Side-chain recognition between a nanobody and a Fic family toxin

The target was the toxin component of a Fic family toxin-antitoxin system from Streptomycetaceae, or possibly one domain of it: MDPHIDVSWILQVAELAGAGDPAPDDYGVPVAACARHRAELLEQPVYDGPYTRAAALVHTLGRCRWLEHSNLAVAAATGVMYLEASGITVKPAHEHATALRDLLLTPACTARDIASLLRTWPTT

The starting binder was a nanobody of 116 residues, numbered here sequentially and not by an antibody scheme: EVQLVESGGGLVQPGRSLTLSCAASGFTIDNFITGWYRQAPGKQRELVAAIFADFPSYADSVKGRFTISRDNAKNSIYLQMNSLRPEDTALYYCAAIDVLRNLKYWGQGTQVTVSS

Here is the predicted structure of the unmutated complex.
């Protein structure tokens, strides 16, 4: 089953993962993340599968700053929660979180790079 | 039965440190957003620090002084509080939230009092 997430879901994640209540600068970013992960071209999903859809969310939320702070934390939380909604429970350790943080800060980072990284994370 | 149990609160002098601990049982914290809230008398509860997948965040009032961490193997969350001020006096609550399932678990709180 391919779960849907919406803007209210992402805003709730931001409220809970963003200590100090960071002010949103650009509500267009979570709108774009929601549209991106469910995108279709010629009636085919652009991001086919849970890892690529999670990566689309993480890439948009983590690279297009829209909160005063905690953008990376909110992006990571959104991606992991999307995978869990898709039936995939990942258990990242410190090294996996650090790798994602470093990847998101790389100028040439793509959603496919993030999907490849997420696929390496340990599961139950 | 799901529980979050805080410990480590107490009375301390300004400038001193405390470590709060929160032990979770009945569920695993792995994919929860976990954090520490505080509520001072007459004030609303505020989120002080949160952590998910080793990505911490902090309220401006505690940044640089408080450090949140978690140990998934021990199913526990910690708050290291350094350079404590009287303004940090509050009841501190551990929380674990699963946004997808609309689950919110709260501890009963541990009192931290900072006074000369």
């Amino acid at each position: 089953m391919d779960p849907h997430i919406d803007v209210s879901w992402i805003l709730q994640v931001a409220e809970l993962a963003g200590a100090g209540d960071p002010a949103p600068d650009d509500y267009g970013v979570p709108v774009a993340a929601c549209a991106r992960h469910r995108a279709e071209l010629l009636e085919q999903p652009v991001y086919d599968g849970p890892y690529t859809r999670a990566a689309a969310l993480v890439h948009t939320l983590g690279r297009c700053r829209w909160l005063e702070h905690s953008n990376l934390a909110v992006a990571a939380a959104t991606g992991v929660m999307y995978l869990e909604a898709s039936g995939i429970t990942v258990k990242p350790a410190h090294e996996h979180a650090t790798a994602l943080r470093d990847l998101l800060l790389t100028p040439a980072c793509t959603a496919r790079d993030i999907a490849s990284l997420l696929r390496t994370w340990p599961t139950t | 039965e799901v529980q979050l149990v805080e410990s480590g609160g107490g009375l301390v002098q300004p400038g001193r440190s405390l470590t709060l601990s929160c032990a979770a049982s009945g569920f695993t914290i792995d994919n929860f957003i976990t954090g520490w809230y505080r509520q001072a008398p007459g004030k609303q509860r505020e989120l002080v620090a949160a952590i998910f997948a080793d990505f911490p965040s902090y309220a401006d009032s505690v940044k640089g002084r408080f450090t949140i961490s978690r140990d998934n193997a021990k199913n526990s969350i910690y708050l290291q509080m350094n350079s404590l001020r009287p303004e940090d006096t509050a009841l501190y609550y551990c929380a674990a939230i699963d946004v997808l399932r609309n689950l919110k678990y709260w501890g009963q709180g541990t009192q931290v009092t900072v006074s000369s």

The site was largely helical. Target residues Leu16, Ala77, Val80 and Met81 formed part of a nonpolar surface, accompanied by the polar Glu84, Lys91 and His94 and by a loop around Ala19. All three binding loops of the nanobody, CDR1, CDR2 and CDR3, took part. Each step mutated the best design so far, called the baseline. Every structure and outcome described here came from computational prediction of the interface, not from measurement.

The first step, A50F, enlarged a CDR2 alanine that only grazed target Leu16, Ala17 and Ala19. For this variant, the predicted affinity declined. The binder could not be placed with confidence, so its new contacts were unknown, but a phenyl ring may have needed more room than the position offered.

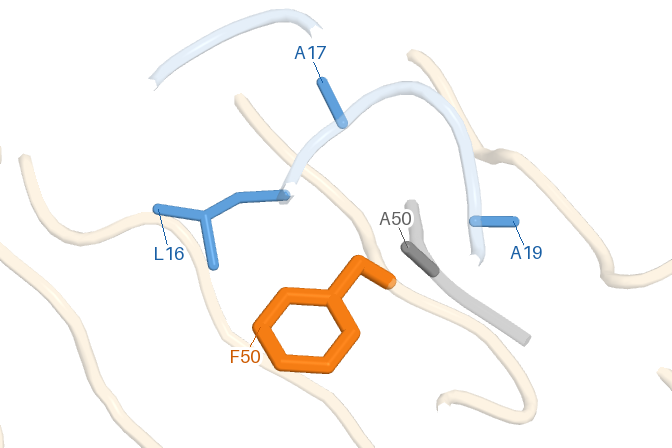
A50F beside target Leu16, Ala17 and Ala19, with the old side chain in gray, the new one in orange and target residues in blue. Dashes in these pictures mark polar contacts in a single prediction; a bond that most other predictions lack is treated as absent in the text.

A53I enlarged another CDR2 alanine, which lay in marginal contact with target Pro92 and Ala97. Once it was introduced, the modelled interaction strengthened. Ile53 packed against Pro92, while binder Asn31 gained contact with target Val80 and a hydrogen bond to the backbone of Val90. The branched side chain probably filled spare space, outweighing contacts lost by binder Phe52 and Phe55. A53I was carried forward.

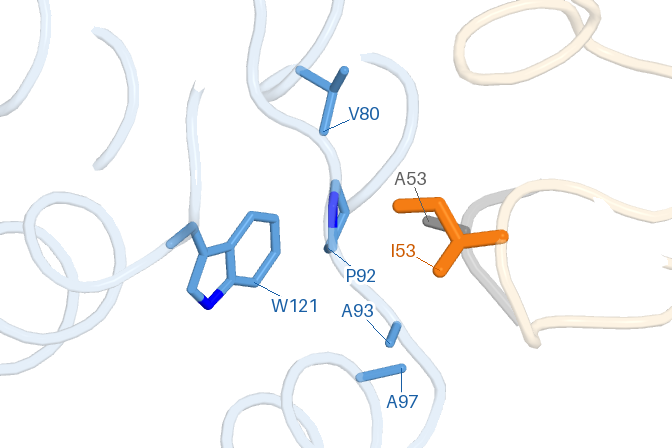
A53I with target Val80, Pro92, Ala93, Ala97 and Trp121.

F55M replaced a CDR2 ring that rested on target Leu72, Ala73, Ala76, Ala97 and Arg101. Set against the baseline, the variant was inferior in predicted binding. Methionine kept most of these partners, trading target Leu72 for Leu100, while binder Asn31 and Ser57 lost some packing. A flexible chain probably covered this alanine-rich surface less well than a rigid ring.

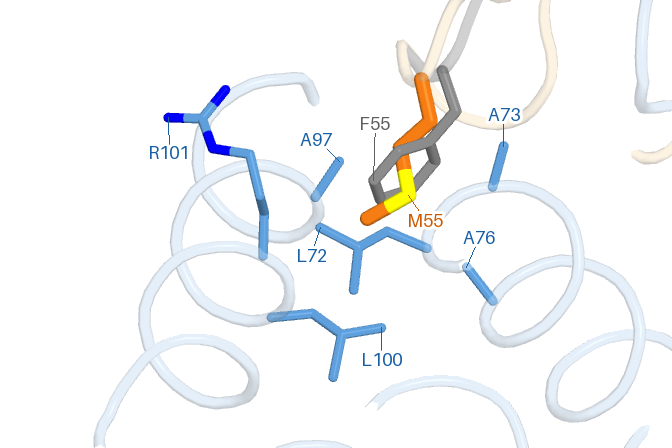
F55M among target Leu72, Ala73, Ala76, Ala97, Leu100 and Arg101.

I33A+I97F changed Ile33 of CDR1, which touched target Leu16, Ala17 and Met81, and Ile97 of CDR3, which also met Leu16. With this pair, the modelled complex seemed much more loosely bound, and no reliable arrangement emerged. Alanine may have left a hollow, or phenylalanine may have crowded Leu16; the effects could not be separated.

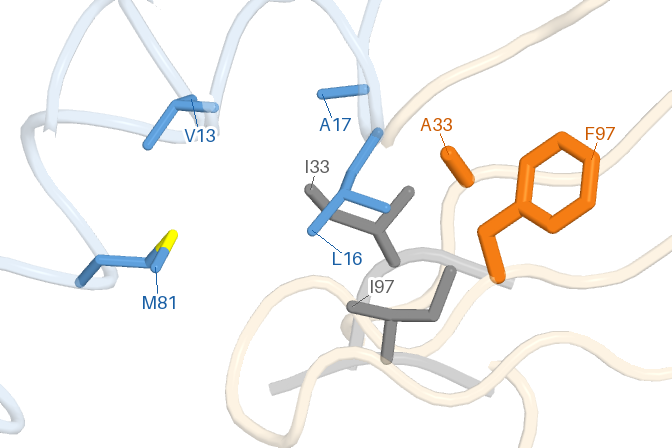
I33A+I97F with target Val13, Leu16, Ala17 and Met81.

L100A shortened a CDR3 leucine that lay against target Trp9, Glu84 and Ala85. The computed affinity improved greatly. Ala100 retained Glu84 and Ala85 and met Met81 in place of Trp9. Binder Ile33 now reached target Ala77, and binder Ile53 reached Ala93 and Ala97, although Asn31 of CDR1 left Val80. Removing bulk may have let the nanobody settle closer. The baseline became A53I+L100A.

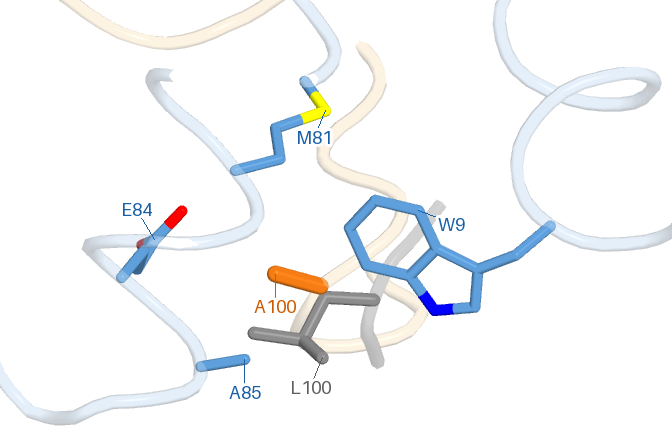
L100A beside target Trp9, Met81, Glu84 and Ala85.

D30I removed the charge of a CDR1 aspartate that touched target Lys91 and had formed a salt bridge with it in the starting design. With isoleucine in place, the predicted interaction weakened sharply. Ile30 packed against both Lys91 and Pro92, and contacts elsewhere were both gained and lost. The added nonpolar contact apparently could not replace a negative charge near the lysine.

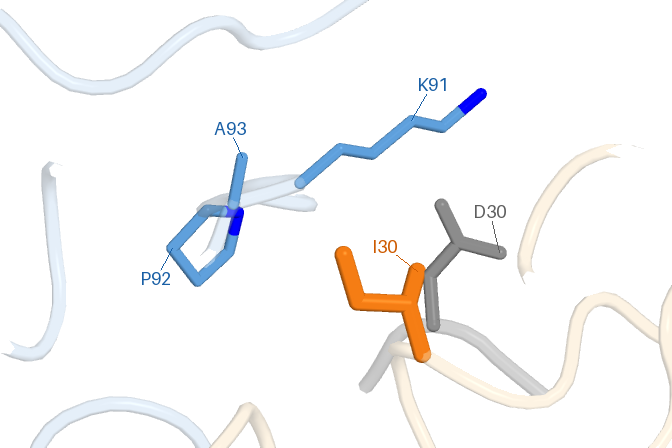
D30I near target Lys91, Pro92 and Ala93.

F52M exchanged the CDR2 ring lying over target Ala76, Ala77 and Val80 for a flexible thioether. Its computed binding was far inferior to that of the baseline. Met52 touched Ala77, Val80 and Met81 but not Ala76, and binder Ile53 lost target Ala93. Small residues leave a helix face fairly flat, which probably suited the planar ring.

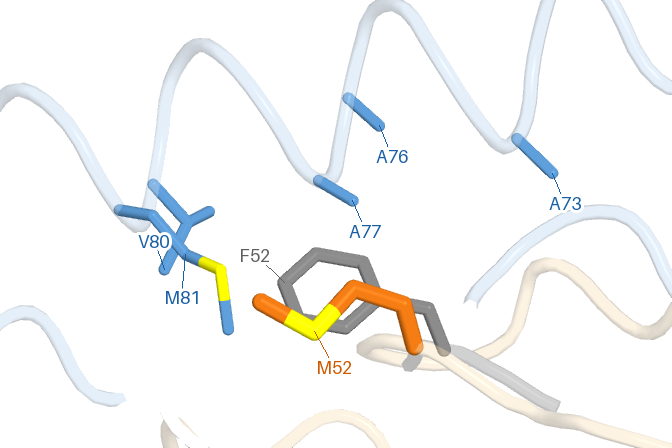
F52M against target Ala73, Ala76, Ala77, Val80 and Met81.

I33L+A100N altered binder Ile33, then touching target Leu16, Ala17, Ala77 and Met81, and binder Ala100, next to Met81, Glu84 and Ala85. The complex was predicted to be far more loosely bound, and its geometry was uncertain. Either the shifted branch of leucine or the larger, polar asparagine could have disturbed a close fit.

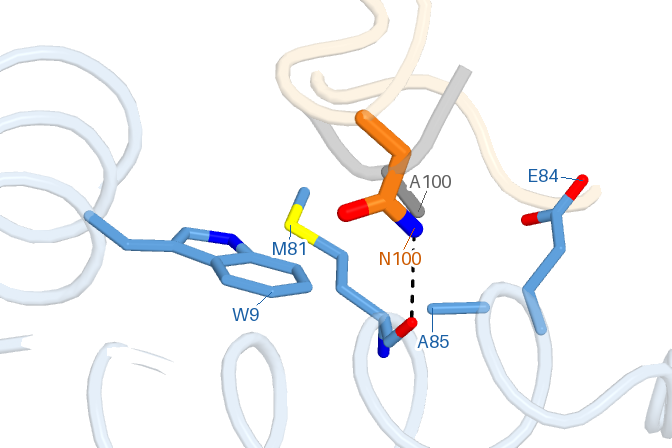
A100N with target Trp9, Met81, Glu84 and Ala85.

F52L+R101N replaced the ring on target Ala76, Ala77 and Val80 together with the CDR3 arginine that formed a salt bridge to target Glu84. For this variant, the expected affinity fell steeply. There was no dependable structure from which to read contacts. Loss of the flat ring and loss of the charge pair were both plausible causes.

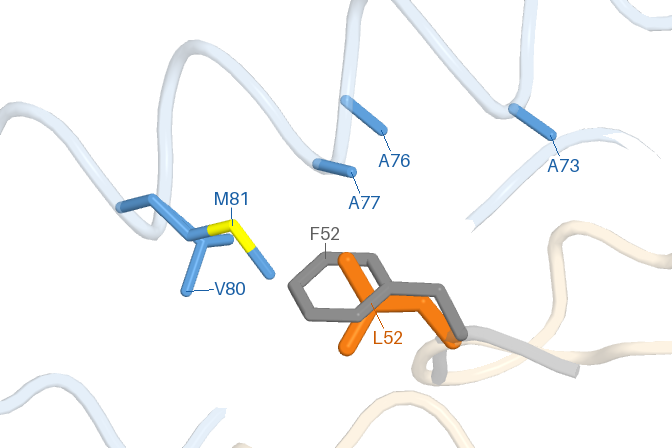
F52L with target Ala73, Ala76, Ala77, Val80 and Met81.

F55T put a small polar residue in place of the ring that spanned target Leu72, Ala73, Ala76, Ala97 and Arg101. Once threonine was introduced, the modelled interaction weakened greatly, and the binder had no well-defined position. Together with the milder decline for methionine, this suggested that the patch needed broad nonpolar cover.

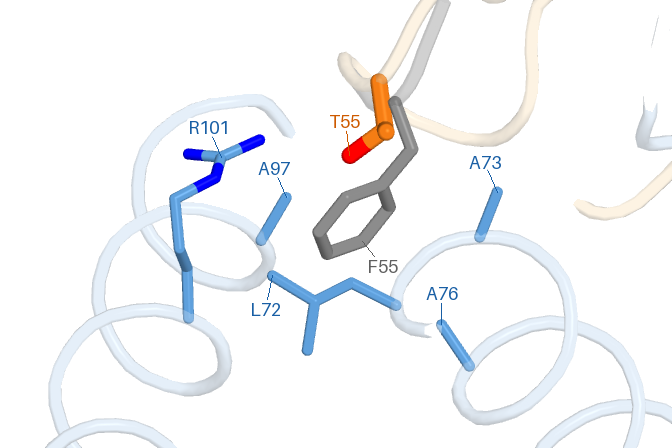
F55T laid onto the earlier design's pose, with target Leu72, Ala73, Ala76, Ala97 and Arg101.

S57K+R101S changed a CDR2 serine that touched target Gly18 and hydrogen-bonded to the backbone of Ala17 and Ala19, along with the arginine paired with target Glu84. Compared with the baseline, predicted binding was much poorer. No trustworthy placement resulted. Lysine may have been too long to sit against the loop, but removal of the salt bridge could also have contributed.

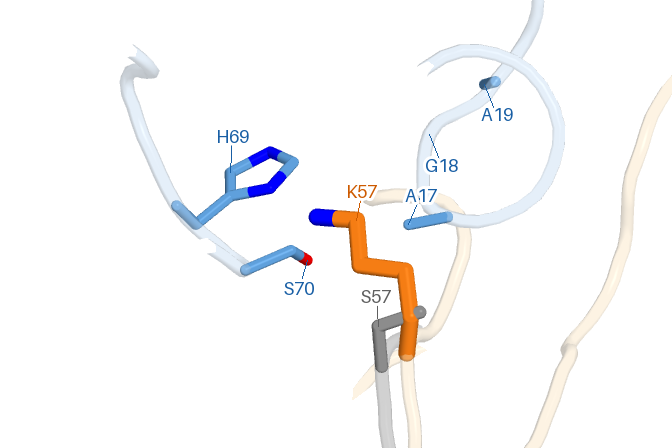
S57K near target Ala17, Gly18, Ala19, His69 and Ser70.

F52Y added a hydroxyl to the binder ring covering target Ala76, Ala77 and Val80. With it, the computed complex seemed much less tightly bound. Tyr52 kept the same partners, and only the contact of binder Ile33 with target Ala77 disappeared, which hardly explained so large an effect. Burying a hydroxyl without a hydrogen-bond partner may have been the cost.

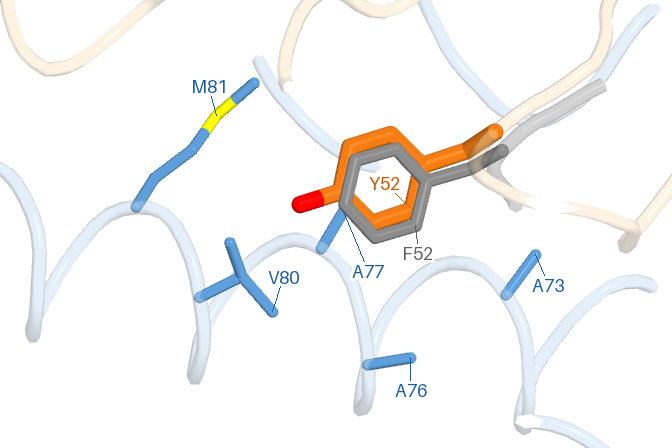
F52Y over target Ala73, Ala76, Ala77, Val80 and Met81.

S57R mutated, this time alone, the serine bonded to the target backbone at Ala17 and Ala19. The predicted affinity declined sharply, and the new contacts could not be established. Since binder Arg101 was intact, a long cationic residue at position 57 was enough to do harm, probably because it could not fit where a short hydroxyl had.

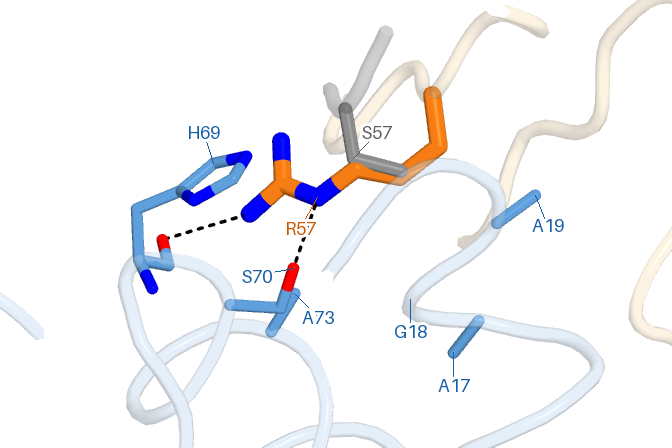
S57R among target Ala17, Gly18, Ala19, His69, Ser70 and Ala73.

V99T swapped a methyl for a hydroxyl on the CDR3 valine nestled against target Trp9, Gln12, Val13 and Met81. After this mutation, the modelled interaction was far weaker. Thr99 only brushed those residues and Leu16, and binder Ile33, Leu47 and Ile53 each lost packing. Because the two side chains are similar in shape, polarity in a largely nonpolar pocket was the likely cause.

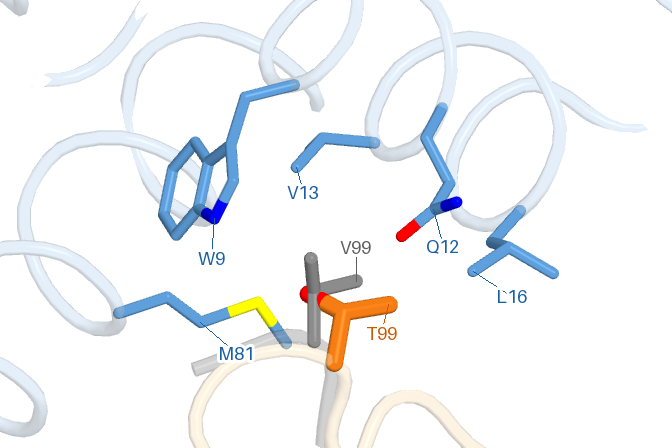
V99T with target Trp9, Gln12, Val13, Leu16 and Met81.

D98R+A100Y reversed the charge of a CDR3 aspartate close to the likewise negative target Glu84, and enlarged the alanine touching Met81, Glu84 and Ala85. Against the baseline, computed binding was inferior. Arg98 formed a salt bridge with Glu84, while Tyr100 traded Met81 for Trp9. Binder Val99 lost Trp9, and Ile33 and Ile53 lost contacts that had arrived with L100A. Renewed bulk may have outweighed the new charge pair, though neither mutation was tested alone.

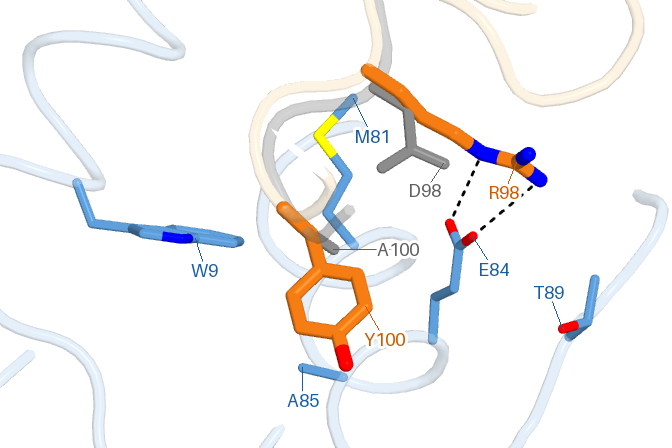
D98R+A100Y beside target Trp9, Met81, Glu84, Ala85 and Thr89.

D30Y substituted an aromatic residue for the CDR1 aspartate next to target Lys91. With tyrosine, the predicted complex seemed far more loosely bound. Tyr30 still touched the lysine, but binder Ile53 lost target Ala93 and Ala97. As with D30I, contact with Lys91 appeared to be a poor substitute for a complementary charge.

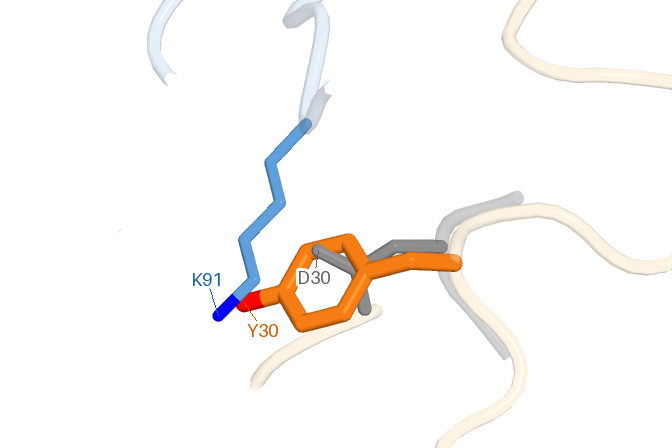
D30Y next to target Lys91.

I97S+D98N changed adjacent CDR3 residues, the isoleucine on target Leu16 and the aspartate near target Glu84. For this variant, the predicted affinity improved. Ser97 still touched Leu16, and Asn98 formed a hydrogen bond to Glu84. Replacing a repulsion with a hydrogen bond was a plausible explanation, but the share due to the smaller residue at 97 was unknown. Both mutations were kept.

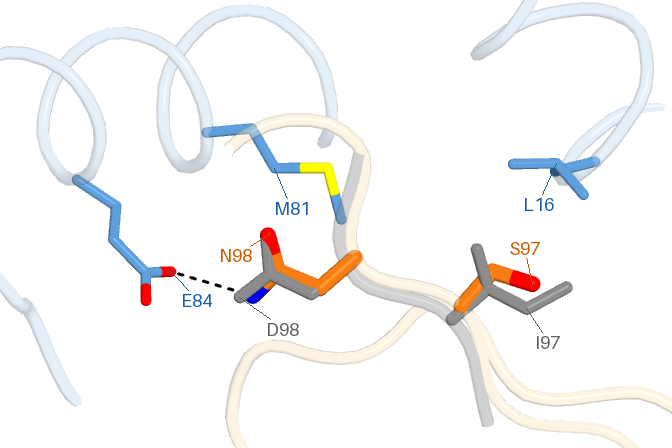
I97S+D98N with target Leu16, Met81 and Glu84.

The best design overall was A53I+I97S+D98N+L100A, which had a confidently modelled interface and far better predicted binding than the start: EVQLVESGGGLVQPGRSLTLSCAASGFTIDNFITGWYRQAPGKQRELVAAIFIDFPSYADSVKGRFTISRDNAKNSIYLQMNSLRPEDTALYYCAASNVARNLKYWGQGTQVTVSS

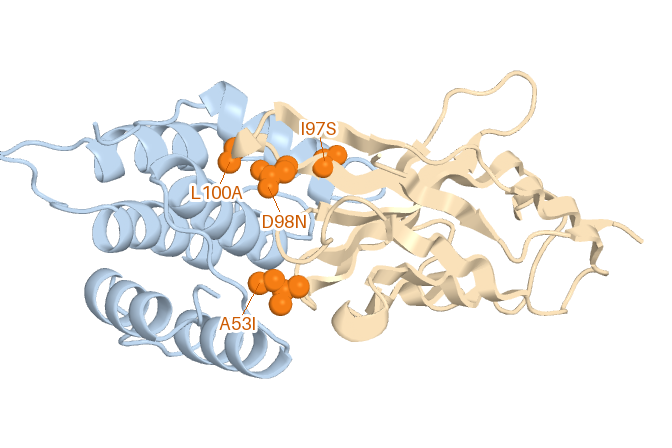
The whole final complex, with the target in pale blue, the binder in pale orange and the side chains that differ from the start as orange spheres.

Against this target, the predictions favored closely fitted nonpolar side chains over the helices. Phenylalanine was preferred at binder position 52, over target Ala76, Ala77 and Val80, and at 55, over the patch around Ala73 and Ala97. Isoleucine at 53 suited target Pro92, and valine at 99 suited the pocket by target Trp9 and Val13. Binder Ile33 lay across target Leu16 and Met81, although it was varied only in pairs. Small residues were favored where room appeared limited: alanine at binder positions 50 and 100, and serine at 57, which in the final model hydrogen-bonded to target Ser70 and the backbone of Ala19.

At the polar positions, the predictions favored aspartate at binder position 30, probably for its charge near target Lys91. They also favored designs in which binder Asn98 and Arg101 faced target Glu84, with Ser97 alongside, though that evidence came from paired mutations. Binder Asn31 and Asp54 supplied hydrogen bonds to the target's Val90 backbone and His94, respectively, but were never varied. The changes to avoid, by these predictions, were bulk at binder positions 50 and 100, a long cationic chain at 57, a hydroxyl at 52 or 99, loss of the ring at 52 or 55, and a large uncharged residue at 30.